Substitutions in a minibinder directed at a pentapeptide repeat protein

The target was a pentapeptide repeat-containing protein from Rotaria sp. Silwood1, or possibly one domain of it: MPGIYAPNIIFDRCRLDLAIFDGAFMPNAKIIDSAIFNTSFDRVYAPDLTMGDVIFYQNNFQGAILHRMNFASGIDIFGTVDMTNADMLDSFTSQQTTINVSVFAHPFLILRNARLSNASFGPINDSNLVIDGGAEETVCK

The starting design was a minibinder of 93 residues: QSLPYDIDDEEDIEEFAEKMAKIAQYNFMEAVGRILMFVHDVVRASGNLSKKSRRKIRKRLRDFVKKAVNADSKKFAKLVKSLLKEVKKILKQ

Modelled complex:
């Protein structure tokens, strides 16, 4: 699935393993209640990505554009997630989460040369995150 | 949908746990990955589990990894069996 055109795509209760989304165009994507294994998102364009209740194990986000990424609920990293050269400008959490360890301090997270400018993590109340998806594809349910 | 092991079969659970403990002796993270995949596949096969139950399973996975990181092979196998027993319990709530 490299280079796919998938705005507003929703991964809900997915099990991804050995999947390839390199260079995908996925603005306003959501990944919720999913387990992502051995999957590549190398150089994806995914501004406004929302993630909640996601397990990551051995994933590649090198060079990804992840502006305003929202960590909406629990994120568990059980194996290397490589975000070398990723651009996470203005990324944040919009809800109270049970993450008691900063995702960006996780020992399996590689942030070499990643941009985190103006990133805000921790409980951020009063943000009304309106996701206007229009017609979008929900996969995996 | 084919699962390589049946979580309701004690002999399968023993075999799985012993295999994972063997793998963990020389590649701890490989064993963790396989355990995560099996648990996730079991959860998917059970149908529409509540979000609360799925979060409980994720918590049990976190607790398992913390306990298993320094476990010898015998303790590792015991921890895997304990995890799967707890997952089975959550699936039946």
């Amino acid at each position: 699935m490299p280079g796919i055109y998938a705005p507003n795509i929703i991964f809900d209760r997915c099990r991804l393993d050995l999947a390839i989304f390199d260079g995908a165009f996925m603005p306003n994507a959501k990944i919720i209640d999913s387990a992502i294994f051995n999957t590549s998102f190398d150089r994806v364009y995914a501004p406004d990505l929302t993630m909640g209740d996601v397990i990551f194990y051995q994933n590649n986000f090198q060079g990804a554009i992840l502006h305003r990424m929202n960590f909406a609920s629990g994120i568990d990293i059980f194996g290397t997630v490589d975000m070398t050269n990723a651009d996470m400008l203005d990324s944040f959490t919009s809800q109270q989460t049970t993450i008691n360890v900063s995702v960006f301090a996780h020992p399996f997270l590689i942030l070499r040369n990643a941009r985190l400018s103006n990133a805000s993590f921790g409980p951020i109340n009063d943000s009304n995150l309106v996701i206007d998806g229009g017609a979008e594809e929900t996969v995996c349910k | 949908q084919s699962l390589p092991y049946d979580i309701d079969d004690e002999e399968d659970i023993e075999e799985f746990a012993e295999k994972m403990a063997k793998i963990a002796q020389y590649n701890f993270m490989e064993a963790v990955g396989r355990i995560l995949m099996f648990v996730h596949d079991v959860v998917r096969a059970s149908g529409n589990l509540s979000k609360k139950s799925r979060r409980k399973i994720r918590k049990r996975l976190r607790d398992f990894v913390k306990k298993a990181v320094n476990a010898d092979s015998k303790k590792f196998a015991k921890l895997v069996k304990s995890l799967l027993k707890e997952v089975k319990k959550i699936l039946k709530q």

The site spanned neighbouring strands and loops of the target, with aromatic residues (Phe37, Tyr57, Phe78) lying beside charged ones (Arg15, Asp33, Asp53, Asp76). The binder met it with its second and third helices. Met29, Leu36, Met37, Leu61 and Val65 of the binder contacted the aromatic region, His40 and Asp41 lay against target Arg15, and basic residues of the third helix paired with the target aspartates.

All structures and outcomes described here were computed, and no affinity was measured. Each mutant was compared with the baseline, the best design found up to that point.

The first mutant combined Gly33Trp, Leu36Phe and Val65Glu. In the starting design, Gly33 grazed target Tyr57, Leu36 rested on target Phe37, Tyr57 and Phe78, and Val65 also touched Phe78. Predicted affinity decreased sharply, and no reliable bound structure emerged. Larger rings may have crowded the interface, and a carboxylate is a poor partner for a phenyl ring, but the three effects could not be separated.

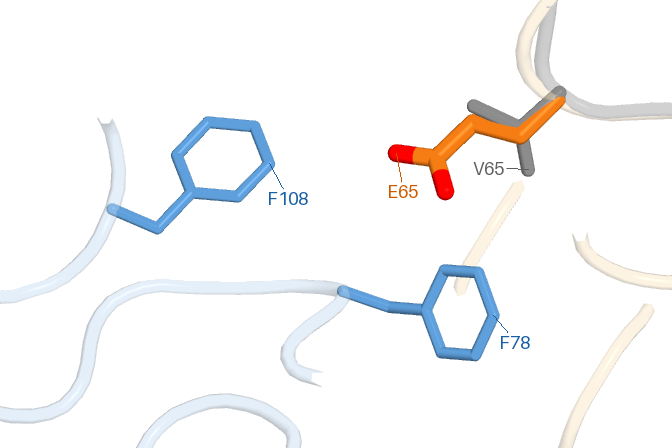
Val65Glu laid onto the earlier design's pose near target Phe78 and Phe108, with the old side chain gray, the new one orange and target residues blue. These views use one predicted model apiece and draw its polar contacts as dashes; the text goes by what most predictions agree on, which may be fewer bonds.

Leu36His was tested alone, replacing the leucine that lay against target Phe37, Tyr57 and Phe78. Predicted binding was much weaker, and the binder could not be placed with confidence. A flat, polar imidazole probably suited this hydrophobic patch less well than a branched aliphatic chain.

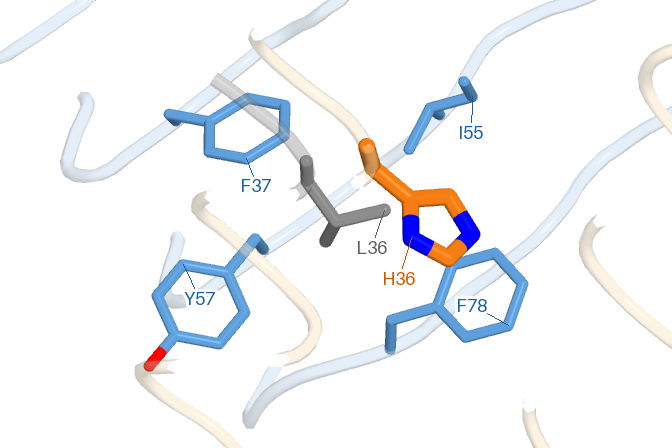
Leu36His among target Phe37, Ile55, Tyr57 and Phe78.

Met37Leu, Asp41Glu and Arg58Phe were introduced together. Met37 had touched target Arg15 and Phe37, Asp41 had formed a salt bridge with Arg15, and Arg58 had lain on target Ile55 while pairing with Asp53 and Asp76. The calculation strongly disfavored this mutant and gave no dependable complex. A rigid ring may have fitted badly beside the aspartates, although either of the more conservative substitutions could have contributed.

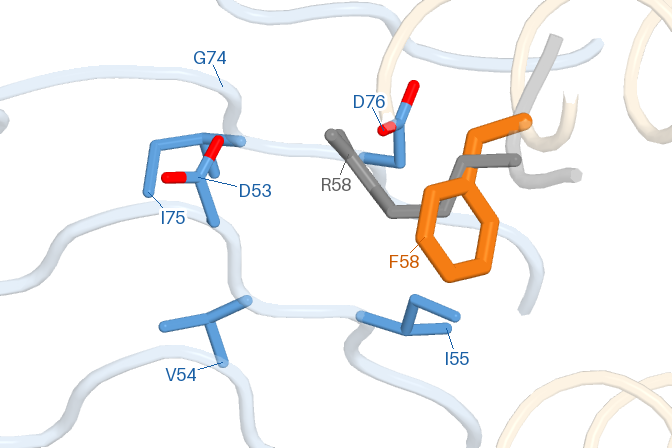
Arg58Phe near target Asp53, Ile55 and Asp76.

The next mutant carried Glu30Leu, Asp41Trp and Arg62Leu. Glu30 had only brushed target Tyr57, whereas Asp41 paired with target Arg15, and Arg62 paired with target Asp76 and leaned on Phe78. The combination was expected to reduce affinity greatly, and its binding mode was unresolved. Removing charge pairing from both helices at once was a plausible cause, as was the bulk of tryptophan.

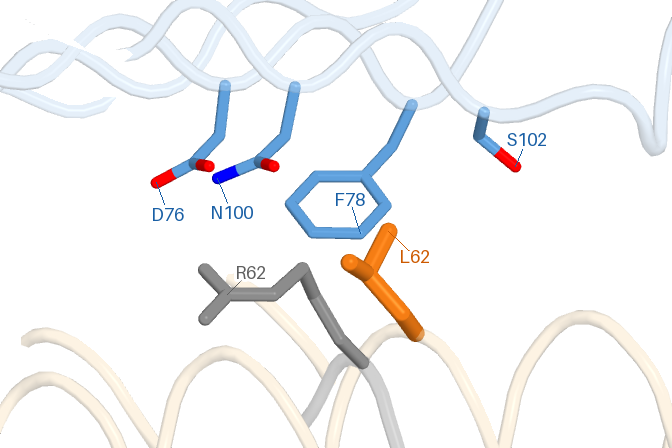
Arg62Leu beside target Asp76, Phe78, Asn100 and Ser102.

Glu30Phe, Met37Glu and Arg44Glu all altered the second helix. Glu30 and Arg44 had made marginal contacts, the former with target Tyr57 and the latter with target Arg13 and Arg15, while Met37 lay against target Arg15 and Phe37. Predicted affinity fell steeply, leaving no credible pose. Although glutamates might seem suited to the target arginines, Glu37 would also have put a charge near target Phe37 and Asp17. That was only one possible explanation for a triple mutant.

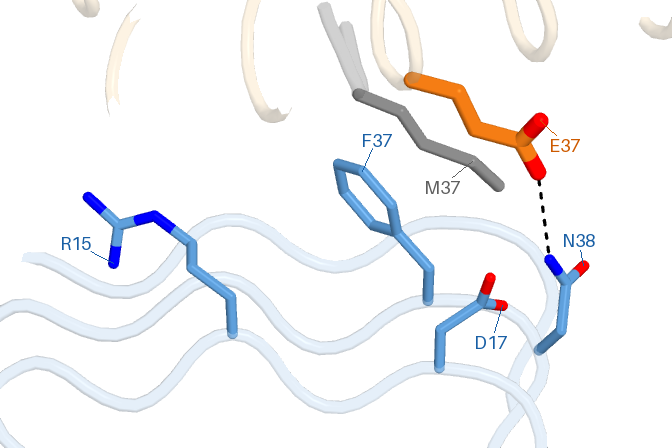
Met37Glu near target Arg15, Asp17, Phe37 and Asn38.

Val69Ala shortened a third-helix residue that had no persistent contact with the target. Predicted binding was essentially unchanged, and the valine was kept. The alanine made no lasting contact either, consistent with a position that contributed little at this stage.

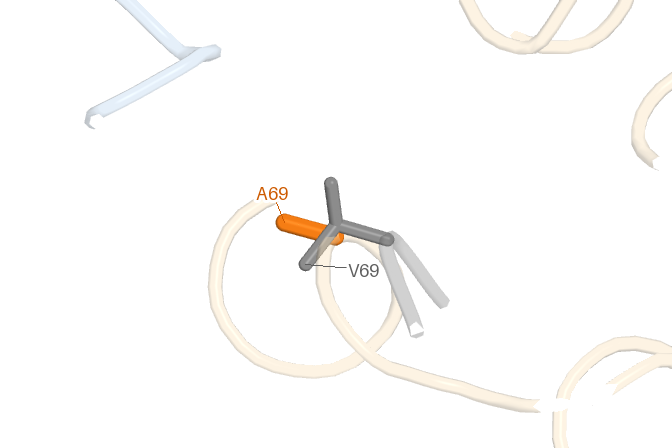
Val69Ala, with no target residue close enough to be drawn.

Leu36Phe was then examined by itself, at the position facing target Phe37, Tyr57 and Phe78. Predicted binding was greatly reduced, with no trustworthy pose. This substitution alone could therefore have accounted for the first mutant's result. Taken with Leu36His, it suggested that hydrophobicity was not enough and that the space accommodated rings poorly.

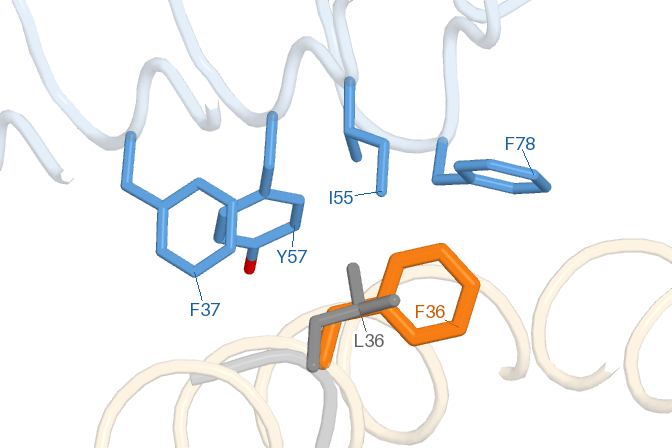
Leu36Phe among target Phe37, Ile55, Tyr57 and Phe78.

Gly33Met added a side chain where the binder had scarcely reached target Tyr57. Predicted affinity increased, and this mutant became the baseline. Met33 lay against both Phe37 and Tyr57 of the target, probably filling space that glycine had left empty with a flexible, nonpolar chain. Elsewhere, binder His40 gained a hydrogen bond to the backbone of target Cys14, Arg55 settled against target Asp53, and Val65 reached target Phe104, while Leu36 lost its contact with Tyr57.

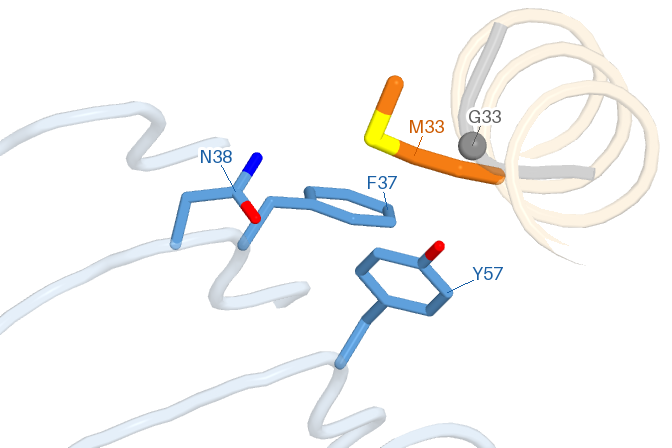
Gly33Met beside target Phe37, Asn38 and Tyr57.

On this background, Leu36Phe was combined with Arg44Leu and Arg58Lys. Leu36 now touched target Phe37 and Phe78. Arg44 donated a hydrogen bond to the backbone of target Arg13, though it sat near the like charge of Arg15, and Arg58 still paired with target Asp53 and Asp76. Predicted binding was far weaker, and the complex could not be modelled reliably. Since Leu36Phe had been so costly alone, little could be inferred about the other two substitutions.

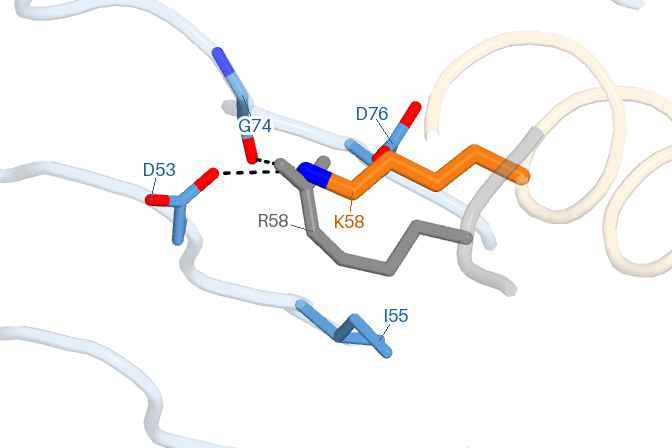
Arg58Lys near target Asp53, Ile55, Gly74 and Asp76.

Another mutant brought together Glu30Gln, Leu36Glu and Arg54Leu. Glu30 lay at the fringe of target Tyr57, and Leu36 against target Phe37 and Phe78. Arg54 formed a salt bridge with target Asp33, close to the positive charge of target Arg13. The set was heavily disfavored by the calculation, which found no convincing pose. Burying a carboxylate among aromatic rings seemed the likeliest cause, given the earlier sensitivity of position 36, but the lost salt bridge may also have mattered.

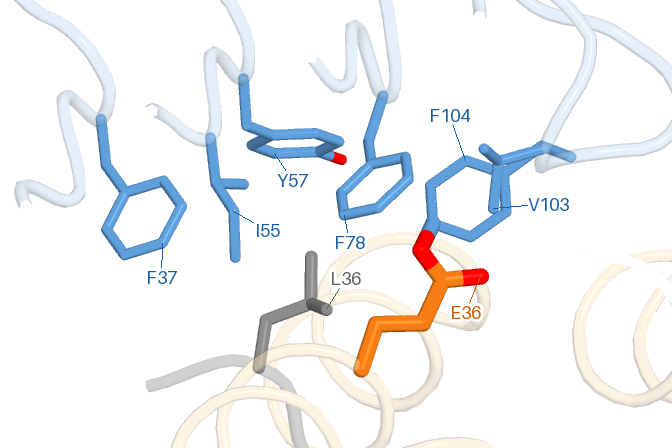
Leu36Glu near target Phe37, Ile55, Tyr57 and Phe78.

His40Phe replaced a histidine that hydrogen-bonded to the backbone of target Cys14 and touched Arg15, Ser34 and Ala35. The substitution was expected to enhance affinity and was carried forward with Met33. Phe40 spread across target Arg13, Cys14, Arg15, Asp33, Ser34 and Ala35. Broader coverage by the larger, nonpolar ring apparently outweighed the lost hydrogen bond, perhaps because the small serine and alanine left room for it.

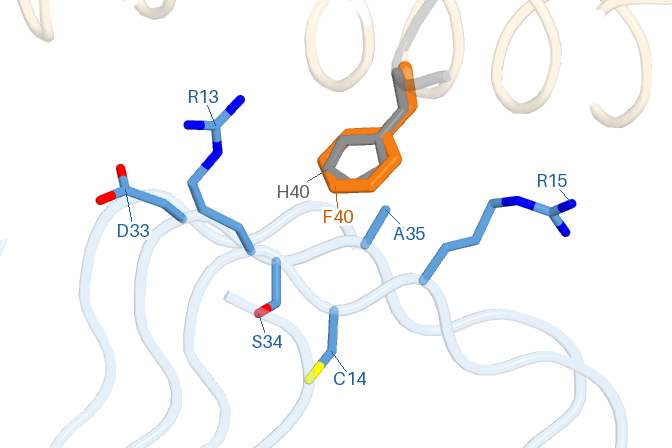
His40Phe beside target Arg13, Cys14, Arg15, Asp33, Ser34 and Ala35.

Arg54Lys exchanged one basic residue for another at the salt bridge with target Asp33. Predicted affinity stayed about the same, and the baseline retained arginine. Lysine preserved the salt bridge, although binder Arg55 no longer lay against target Asp53. Either positive group appeared adequate here.

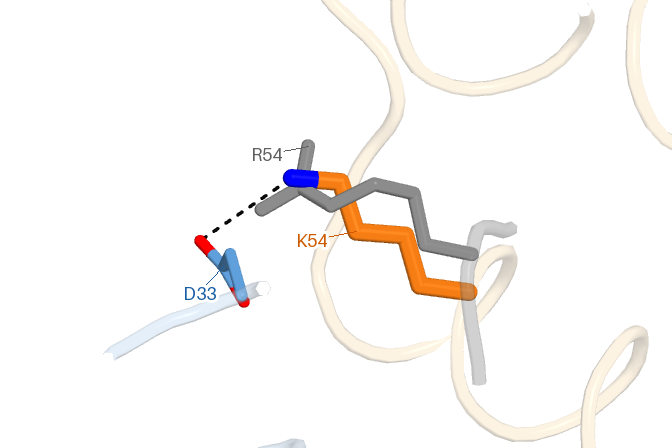
Arg54Lys beside target Asp33.

Val32Leu, Arg58Met and Arg62His were made together. Val32 had no stable target contact. Arg58 paired with target Asp53 and Asp76 and touched Ile55, while Arg62 paired with Asp76 and touched target Phe78 and Asn100. Predicted binding was improved, and all three entered the baseline. Leu32 just reached Phe78, and Met58 rested on Ile55 and Asp76. His62 hydrogen-bonded to target Asp76 and Ser102 and fitted against Phe78, Asn100, Val101 and Ser102.

The surrounding contacts also shifted. Binder Arg54 switched its salt bridge from target Asp33 to Asp53, binder Arg55 let go of Asp53, and Phe40 gained contact with target Ile55. Closer packing and new hydrogen bonds may have more than replaced the lost charge pairs, but no single substitution could be credited.

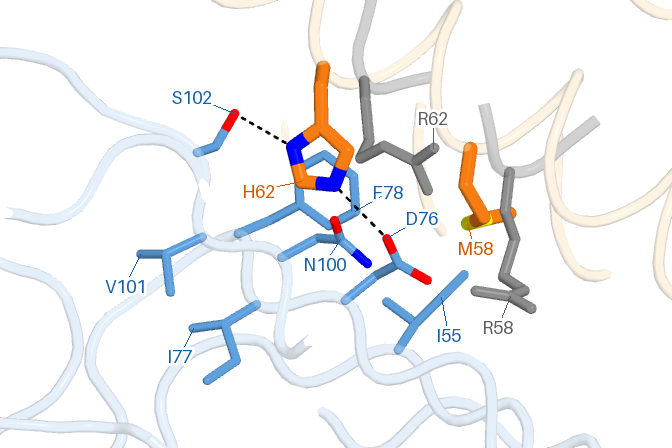
Arg62His and Arg58Met near target Ile55, Asp76, Phe78, Asn100 and Ser102.

Met29Gln, Met33Gln and Leu36Met changed the binder's face toward the aromatic region. Met29 had touched target Tyr57 and Phe104, with a backbone hydrogen bond to Tyr57. Met33 had lain on target Phe37 and Tyr57, and Leu36 on both of these and Phe78. Predicted affinity decreased, so the baseline stood. Gln29 kept Phe104 but lost Tyr57, Gln33 kept its partners and added a hydrogen bond to target Asn38, and Met36 touched the same rings as leucine. Binder Arg54 also lost contact with target Gly74. The amides were probably poorer partners for this nonpolar surface, although none of the three changes was isolated.

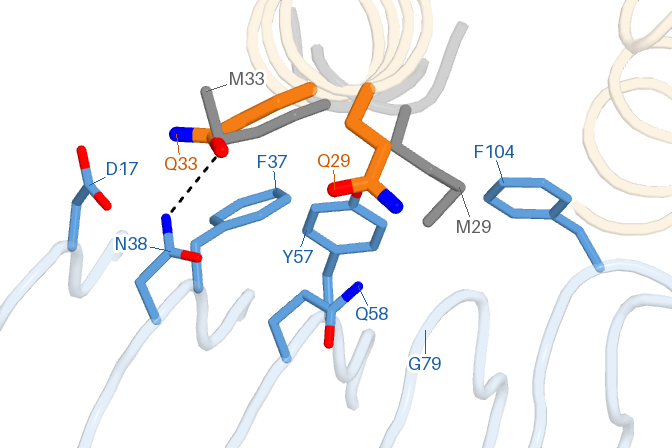
Met29Gln and Met33Gln near target Phe37, Asn38, Tyr57 and Phe104.

Phe28Glu placed a charge where the binder's ring had touched target Phe104. The calculation showed no clear preference, and Phe28 was retained. Glu28 still contacted Phe104. Binder Val65 and Ala68 gained contacts with target Val103 and Phe104, respectively, while Phe40 lost target Ile55. Position 28 may have been exposed enough for the carboxylate to remain solvated.

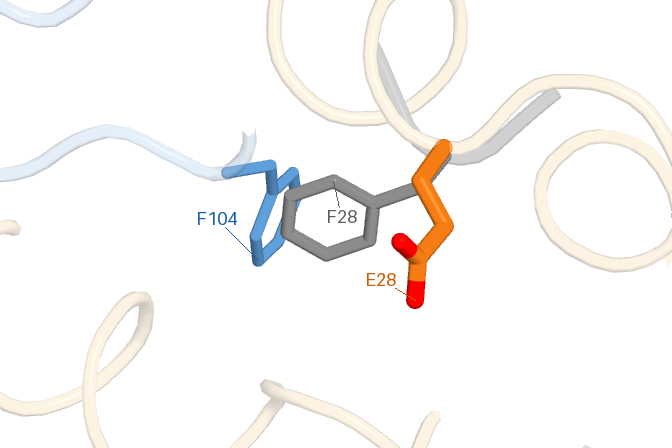
Phe28Glu beside target Phe104.

Phe40Asn substituted a small amide for the ring covering target Cys14, Arg15, Asp33, Ser34, Ala35 and Ile55. Predicted binding was much weaker, and no well-defined pose remained. Asparagine presumably covered too little of this surface, in keeping with the earlier preference for phenylalanine over histidine.

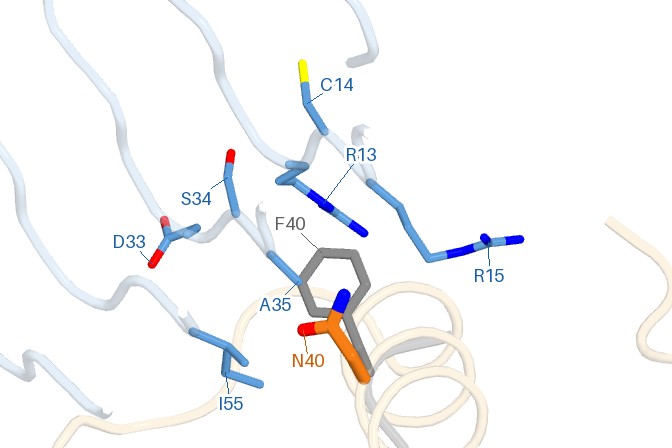
Phe40Asn laid onto the earlier design's pose near target Cys14, Arg15, Ser34, Ala35 and Ile55.

Leu32Tyr enlarged a residue that made only glancing contact with target Phe78. Predicted binding was reduced, and leucine was kept. Yet Tyr32 lay against target Tyr57, Phe78 and Phe104 and hydrogen-bonded to the backbone of Phe78. These contacts did not explain the decline, and they showed that a more extensive interface need not be favored.

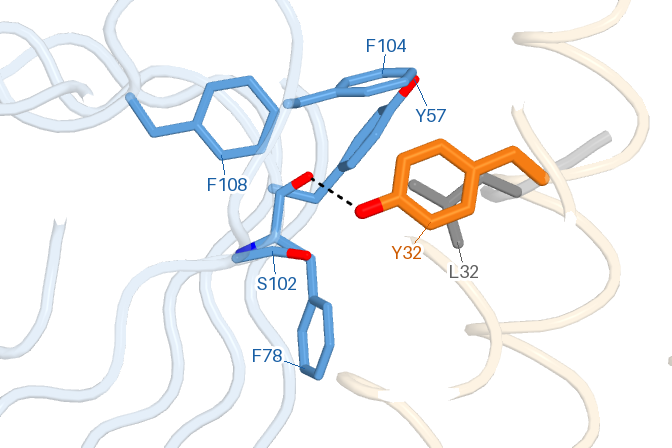
Leu32Tyr near target Tyr57, Phe78 and Phe104.

The best design overall carried Val32Leu, Gly33Met, His40Phe, Arg58Met and Arg62His. Its predicted binding was far stronger than that of the starting design, and its interface was modelled with confidence.

Its sequence was: QSLPYDIDDEEDIEEFAEKMAKIAQYNFMEALMRILMFVFDVVRASGNLSKKSRRKIMKRLHDFVKKAVNADSKKFAKLVKSLLKEVKKILKQ

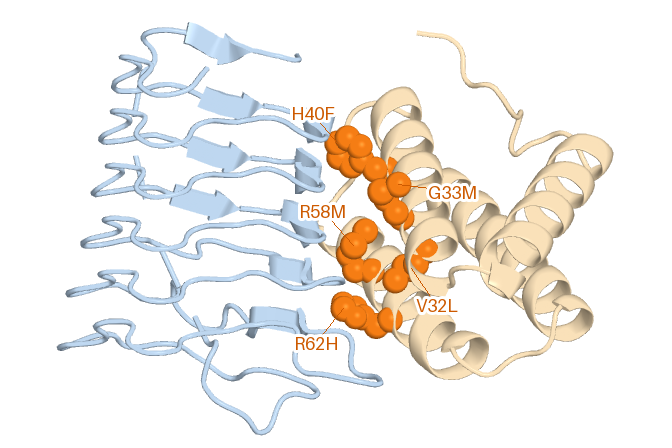
The whole final complex, with the target pale blue, the binder pale orange and side chains that differ from the start shown as orange spheres.

Overall, the predictions favored nonpolar, non-aromatic side chains against target Phe37, Tyr57 and Phe78, particularly methionine at binder position 33 and leucine at 36, supported by Met29, Met37, Leu61 and Val65. They favored a large hydrophobic ring at position 40, over target Cys14, Arg15, Ser34 and Ala35. Near target Ile55, Asp76 and Ser102, they favored Met58 and a hydrogen-bonding His62, judged only as a set with Leu32. Salt bridges persisted from binder Asp41 to target Arg15 and from binder Lys51 and Arg54 to target Asp53, although their individual worth was not established.

The calculations argued against histidine or phenylalanine at binder position 36, tyrosine at 32 and a small polar residue at 40. Less certainly, because they appeared only in combinations, polar or acidic replacements at 29, 33, 36, 37 and 65 were also disfavored. Glutamate at 28, lysine at 54 and alanine at 69 made little difference to predicted binding where they were tested.